# Mutating a minibinder against ATG10

The target is the ubiquitin-like-conjugating enzyme ATG10 from Cucujiformia.

Target sequence: MDSNQTLTIDEFNLSIENIIKISNDILDGWTLHVNKENDNGKYITKKSTISIEEPGKGNPITLTYEHHVVFSLSYSVPMICFNVWKADGSVLSMEEYLNINQNFDDSNMYNTITQLDHPVLCRPFLTLHPCKTQEIIEPFLSTSKNPVISWLTVVSSYVHLKILEEYIKHC

Starting binder: DYSNAYQLASYFLLRFQREDPSAEDSDEVVDDFLKALRSFLGDSDSDDEEEIEKVSRFFRRQLSFIRRFQ

All structures and outcomes here are computed, with nothing measured in the lab.

## S10L/R61E

Binder S10, in helix 1, rests against target T153, while R61, in helix 3, only grazes target E135 and P139. If S10L/R61E is tested, it should come out behind the starting design.

L10 reaches target F140, S150, I168 and C171, and E61 has no stable partner. Binder F69 gains target N111, but Y11 leaves target I168, and helix 3 loses hydrogen bonds to I136 and Y158. These losses may outweigh the new packing. Neither mutation is kept.

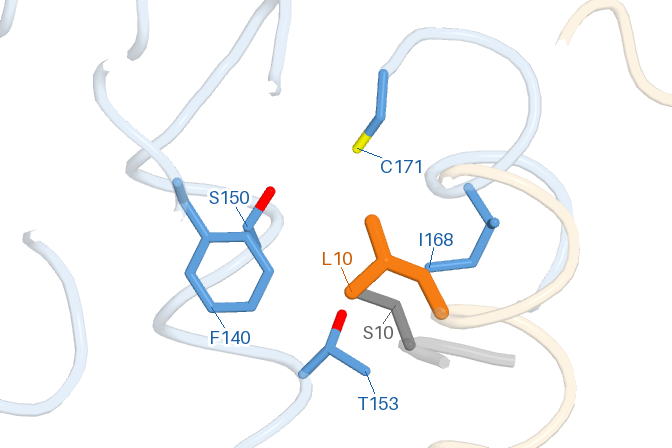
S10L, with the old side chain gray, the new one orange, and target F140, S150, T153, I168 and C171 blue. The close-ups each come from a single predicted structure, whose polar contacts are dashed; the text goes by what most predictions agree on, which may be fewer bonds.

## S10L/Q17I/R67I

S10 touches target T153, Q17 in the same helix hydrogen-bonds to target S157 and the T153 backbone, and R67 in helix 3 makes no lasting contact. This variant is flagged as probably looser than the starting design in the prediction, and is dropped.

The binder sits differently, with L10 on target T153 and C171, I17 just brushing I168, and I67 free. Isoleucine cannot make glutamine's side-chain hydrogen bonds, which may help position helix 1.

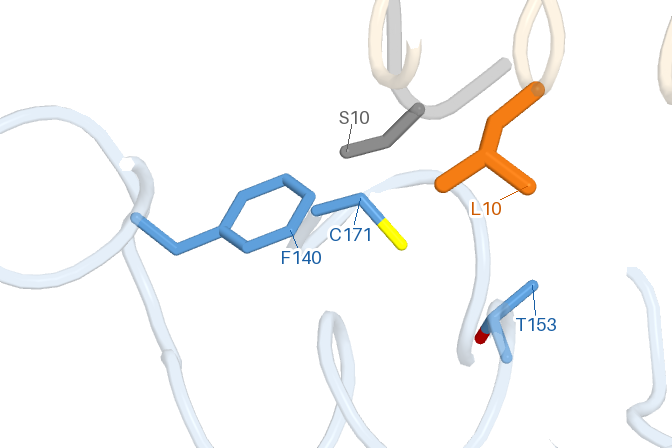
S10L with target F140, T153 and C171.

## R18D/F65Y

R18 in helix 1 lies near the like-charged target K162. F65 in helix 3 lies against target E135 and I136, and its backbone hydrogen-bonds to Y158. As modelled, the variant looks like a worse binder than the starting design.

D18 forms a salt bridge with K162, and Y65 adds target Y110 and a hydrogen bond to E135. However, the Y158 bond goes, as does binder Y11's contact with I168. The new polar pairs may not repay the cost of shedding water.

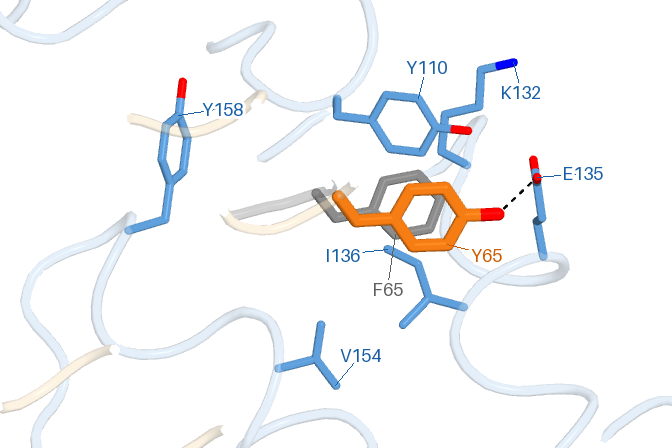
F65Y with target Y110, E135, I136 and Y158.

## L13T/L14N/F65Y

In helix 1, L13 skims target T153 and V154, and L14 nestles against I163, E165 and I168. Binder F65 contacts target E135, I136 and Y158. If tested, this variant should fall far behind the starting design.

No reliable binding arrangement emerges. Placing polar asparagine against two isoleucines is a plausible cause, though the three mutations cannot be separated.

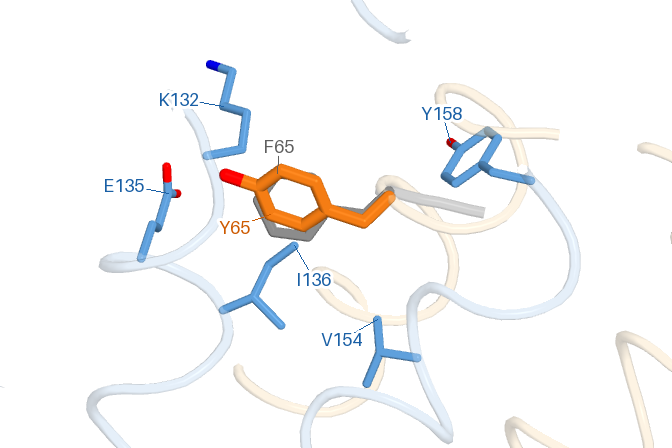
F65Y, laid onto the earlier design's pose, with target E135, I136 and Y158.

## Y2H/L14H

Y2, in the binder's opening loop, touches target I168, which binder L14 also covers along with I163 and E165. The prediction flags Y2H/L14H as probably far looser than the starting design, which remains the best design so far.

The binder again cannot be placed with confidence. Both variants with a more polar residue at position 14 fare badly, suggesting that this patch prefers a hydrophobic partner.

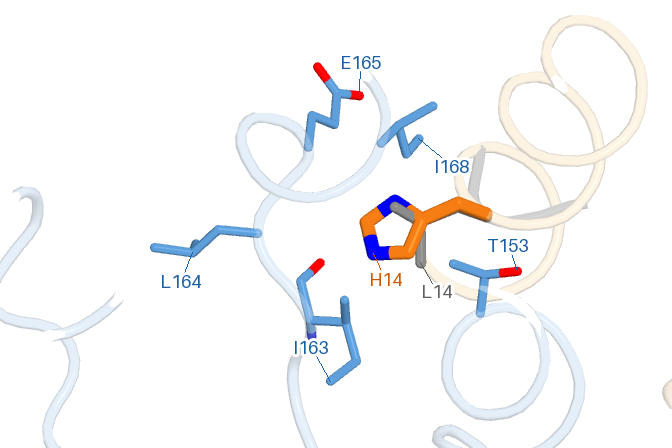
L14H, laid onto the earlier design's pose, with target I163, E165 and I168.

## F69M

F69, near the end of helix 3, has no steady hold on the target. The F69M variant looks like a better binder than the starting design in the prediction, and is carried forward.

M69 settles among target Y110, N111, L128, V155 and Y158, and its backbone hydrogen-bonds to N111. Binder F65 and R68 also gain Y110, although F65 loses its Y158 bond and L14 leaves target I163. Flexible methionine probably enters a recess that a rigid ring cannot.

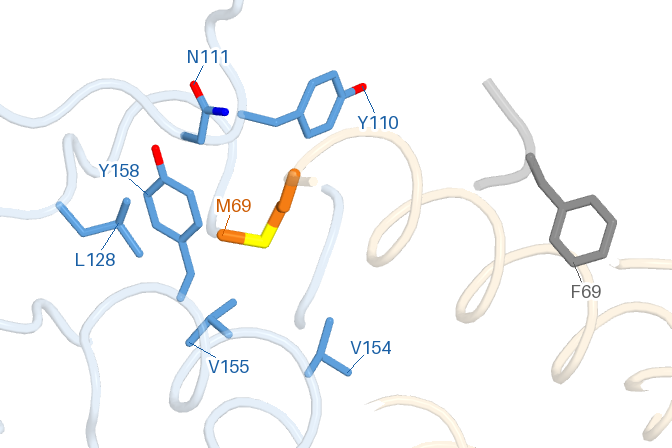
F69M, with the old binder laid onto the new pose, among target Y110, N111, L128, V155 and Y158.

## F65L

Binder F65 now lies across target Y110, E135 and I136. If F65L is tested, it should come out far behind the best design so far.

L65 keeps only Y110, the binder shifts, and its L14 loses target E165. Leucine is hydrophobic too, but seems too small to span the surface that the ring covers.

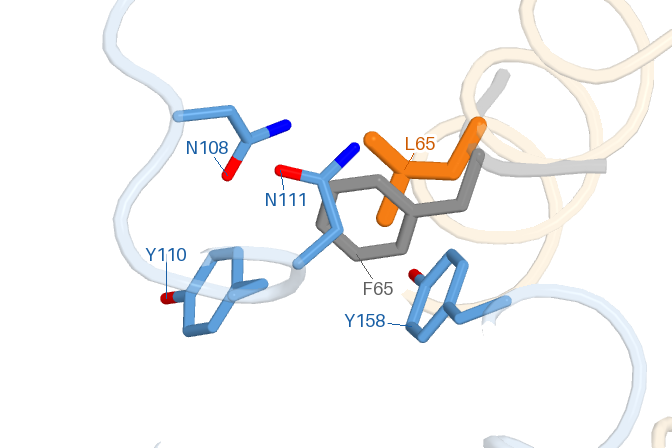
F65L, with the old binder laid onto the new pose, near target N108, Y110, N111 and Y158.

## F58K

F58, in helix 3, presses against target P139 and F140. F58K is flagged with much looser predicted binding than the best design so far.

No dependable pose results. Proline and phenylalanine offer no counter-charge, so burying lysine against them is probably costly.

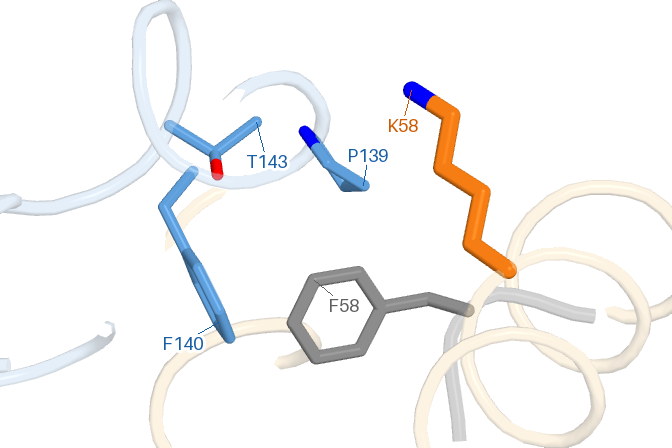
F58K with target P139, F140 and T143.

## R18F

In the F69M design, binder R18 makes a salt bridge with target E165 and a hydrogen bond to the I163 backbone. As modelled, R18F looks like a far worse binder than the best design so far.

F18 finds no lasting partner. Binder S10 gains target I168, but Y11 loses it and L14 loses E165. Arginine's polar links, which phenylalanine cannot supply, likely hold this end of helix 1 in place.

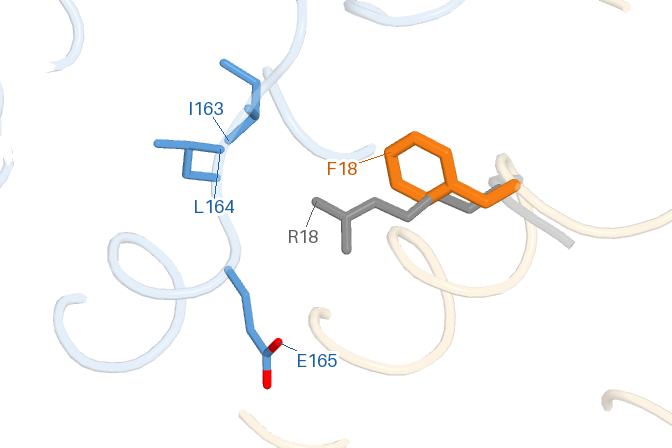
R18F with target I163, L164 and E165.

## Q7E/L14A/Q62D

Q7, in helix 1, touches target K169 and hydrogen-bonds to its backbone. L14 covers target E165 and I168, and Q62 in helix 3 meets target F140. If tested, this variant should trail the best design so far by a wide margin.

Its placement is too uncertain to read contacts from. Alanine removes most of leucine's packing surface and aspartate brings a charge near F140, so either could contribute, as could Q7E.

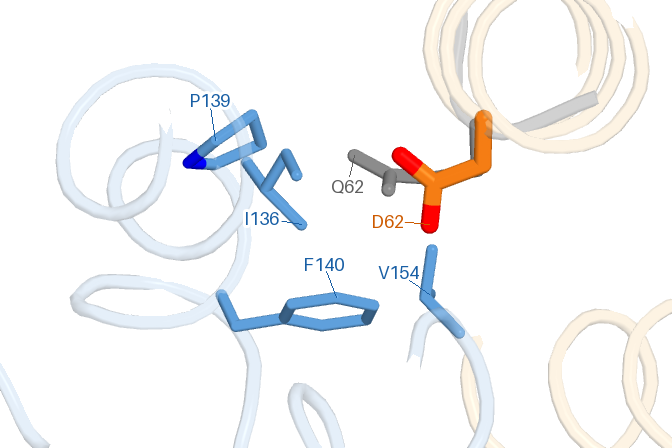
Q62D, laid onto the earlier design's pose, with target I136, P139, F140 and V154.

## Q7M/Y11F/F65I

Q7 bonds to the target K169 backbone, Y11 in helix 1 leans on target E165 and I168, and F65 spans target Y110, E135 and I136. The prediction flags this variant as probably far looser than the best design so far.

The binder adopts another pose, with M7 on target F140, S150, T153 and C171, F11 on I168 and C171, and I65 on S157. Losing the Q7 hydrogen bond and the F65 ring may undo the earlier fit, which would agree with F65L.

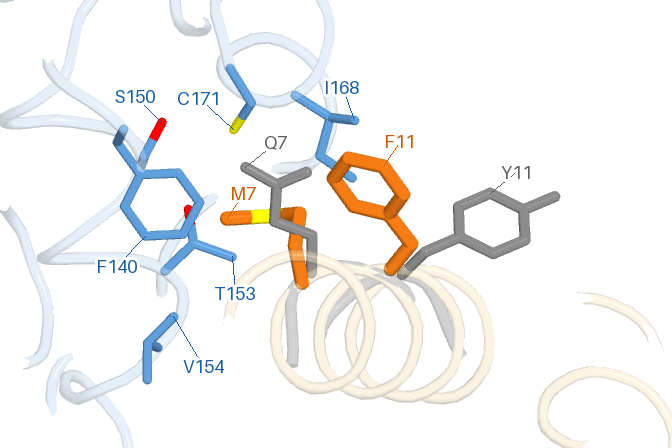
Q7M and Y11F, with the old binder laid onto the new pose, near target F140, S150, T153, I168 and C171.

## E24A/D45S/F58V

E24 and D45 sit in binder loops without stable target contacts, while F58 covers target P139 and F140. The variant looks like a better binder than the best design so far in the prediction, and all three mutations are kept.

V58 retains both partners, and the loop residues stay unengaged. Binder S10 gains target T153 and Q62 gains V154, while M69 loses Y110. Unlike lysine, valine keeps the site nonpolar, and its small size may let the helices seat better. The loop mutations could also contribute.

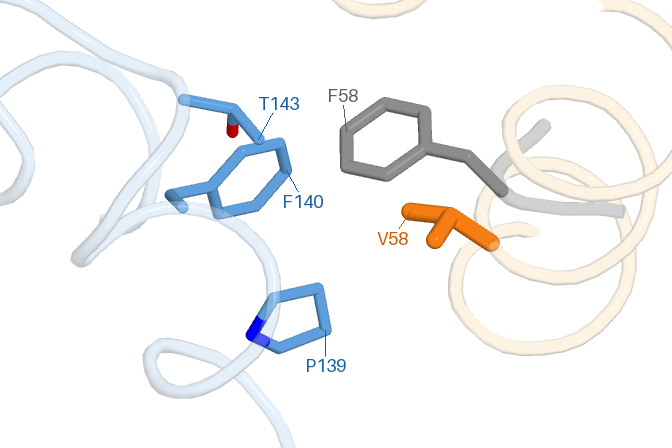
F58V with target P139, F140 and T143.

## Y6S/Y11I/L14M

Along helix 1, Y6 touches target T143, Y11 touches E165 and I168, and L14 touches I168. If this variant is tested, it should land far behind the best design so far.

S6 hardly reaches T143, while I11 and M14 both meet E165 and I168. New contacts include a salt bridge from binder R15 to E165, but binder S10, Q17 and Q62 lose packing against target T153, S157 and V154 respectively. The reshaped helix may fit the middle of the site less well.

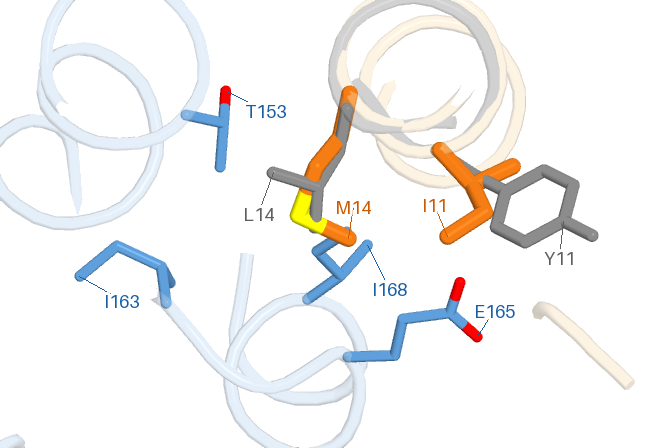
L14M and Y11I with target T153, I163, E165 and I168.

## S10L/S22G

S10 rests on target T153, and S22, in a binder loop, has no regular partner. S10L/S22G is flagged as probably tighter than the best design so far in the prediction, and both mutations are carried forward.

L10 keeps T153 and adds target F140, S150, I168 and C171, while G22 stays free. Binder L14 gains T153 and R18 packs against E165, though Y11 loses I168. Leucine probably fills a largely hydrophobic hollow. Its earlier poor showings may reflect the accompanying mutations or the different parent design.

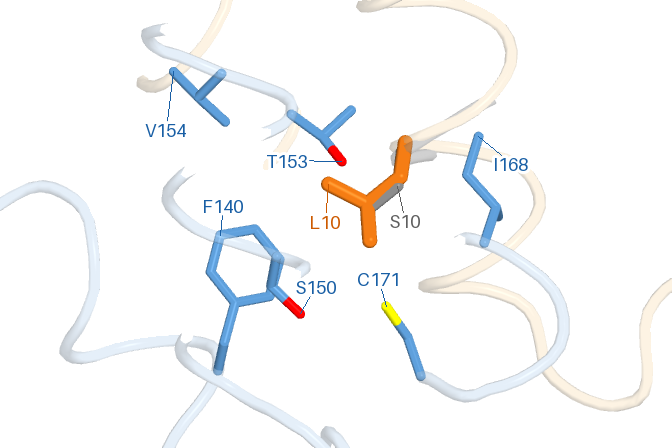
S10L with target F140, S150, T153, I168 and C171.

## D1Q

D1, at the binder's N-terminus, makes no persistent contact with the target. As modelled, D1Q looks like neither a better nor a worse binder than the best design so far, and is not kept.

Q1 is equally unengaged, which likely explains the tie, although binder R18 loses its packing against target E165.

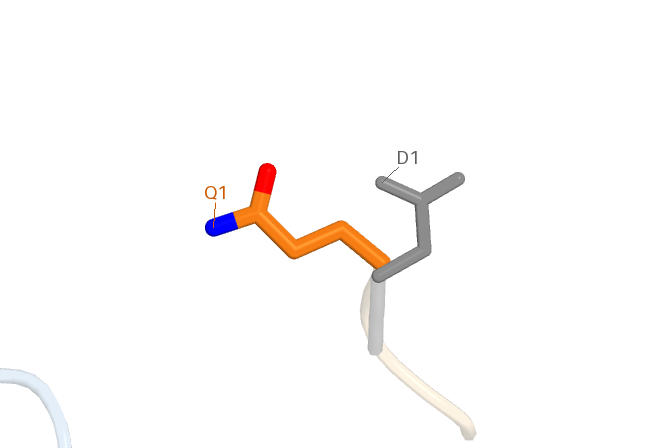
D1Q, with no target residue close enough to draw.

## The design with S10L/S22G/E24A/D45S/F58V/F69M

The best design overall, predicted to bind far better than the start: DYSNAYQLALYFLLRFQREDPGAADSDEVVDDFLKALRSFLGDSSSDDEEEIEKVSRVFRRQLSFIRRMQ

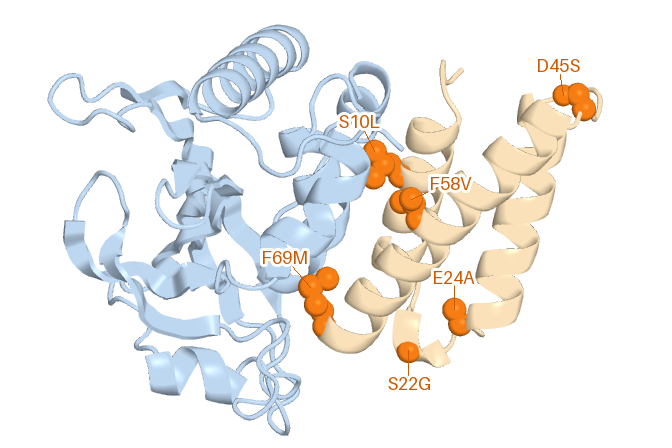
The final complex, with the target pale blue, the binder pale orange and the side chains that differ from the start as orange spheres.

On helix 1, the predictions favor leucines at positions 10 and 14, covering the target surface around T153 and I168. Polar anchors flank them: Q7 bonds to the target K169 backbone, Q17 to target S157 and T153, and R18 pairs with target E165. Tyrosines 2, 6 and 11 add packing, though none is changed on its own.

On helix 3, they favor a nonpolar residue such as valine at 58 against target P139 and F140, phenylalanine at 65 over I136, and flexible methionine at 69 beside N111, V155 and Y158. Binder Q62 adds a hydrogen bond to the I136 backbone.

The clearest changes to avoid, each predicted from a single mutation, are lysine at 58, leucine at 65 and phenylalanine at 18. Combined variants also argue against a polar or very small residue at 14, and against giving up the glutamine hydrogen bonds.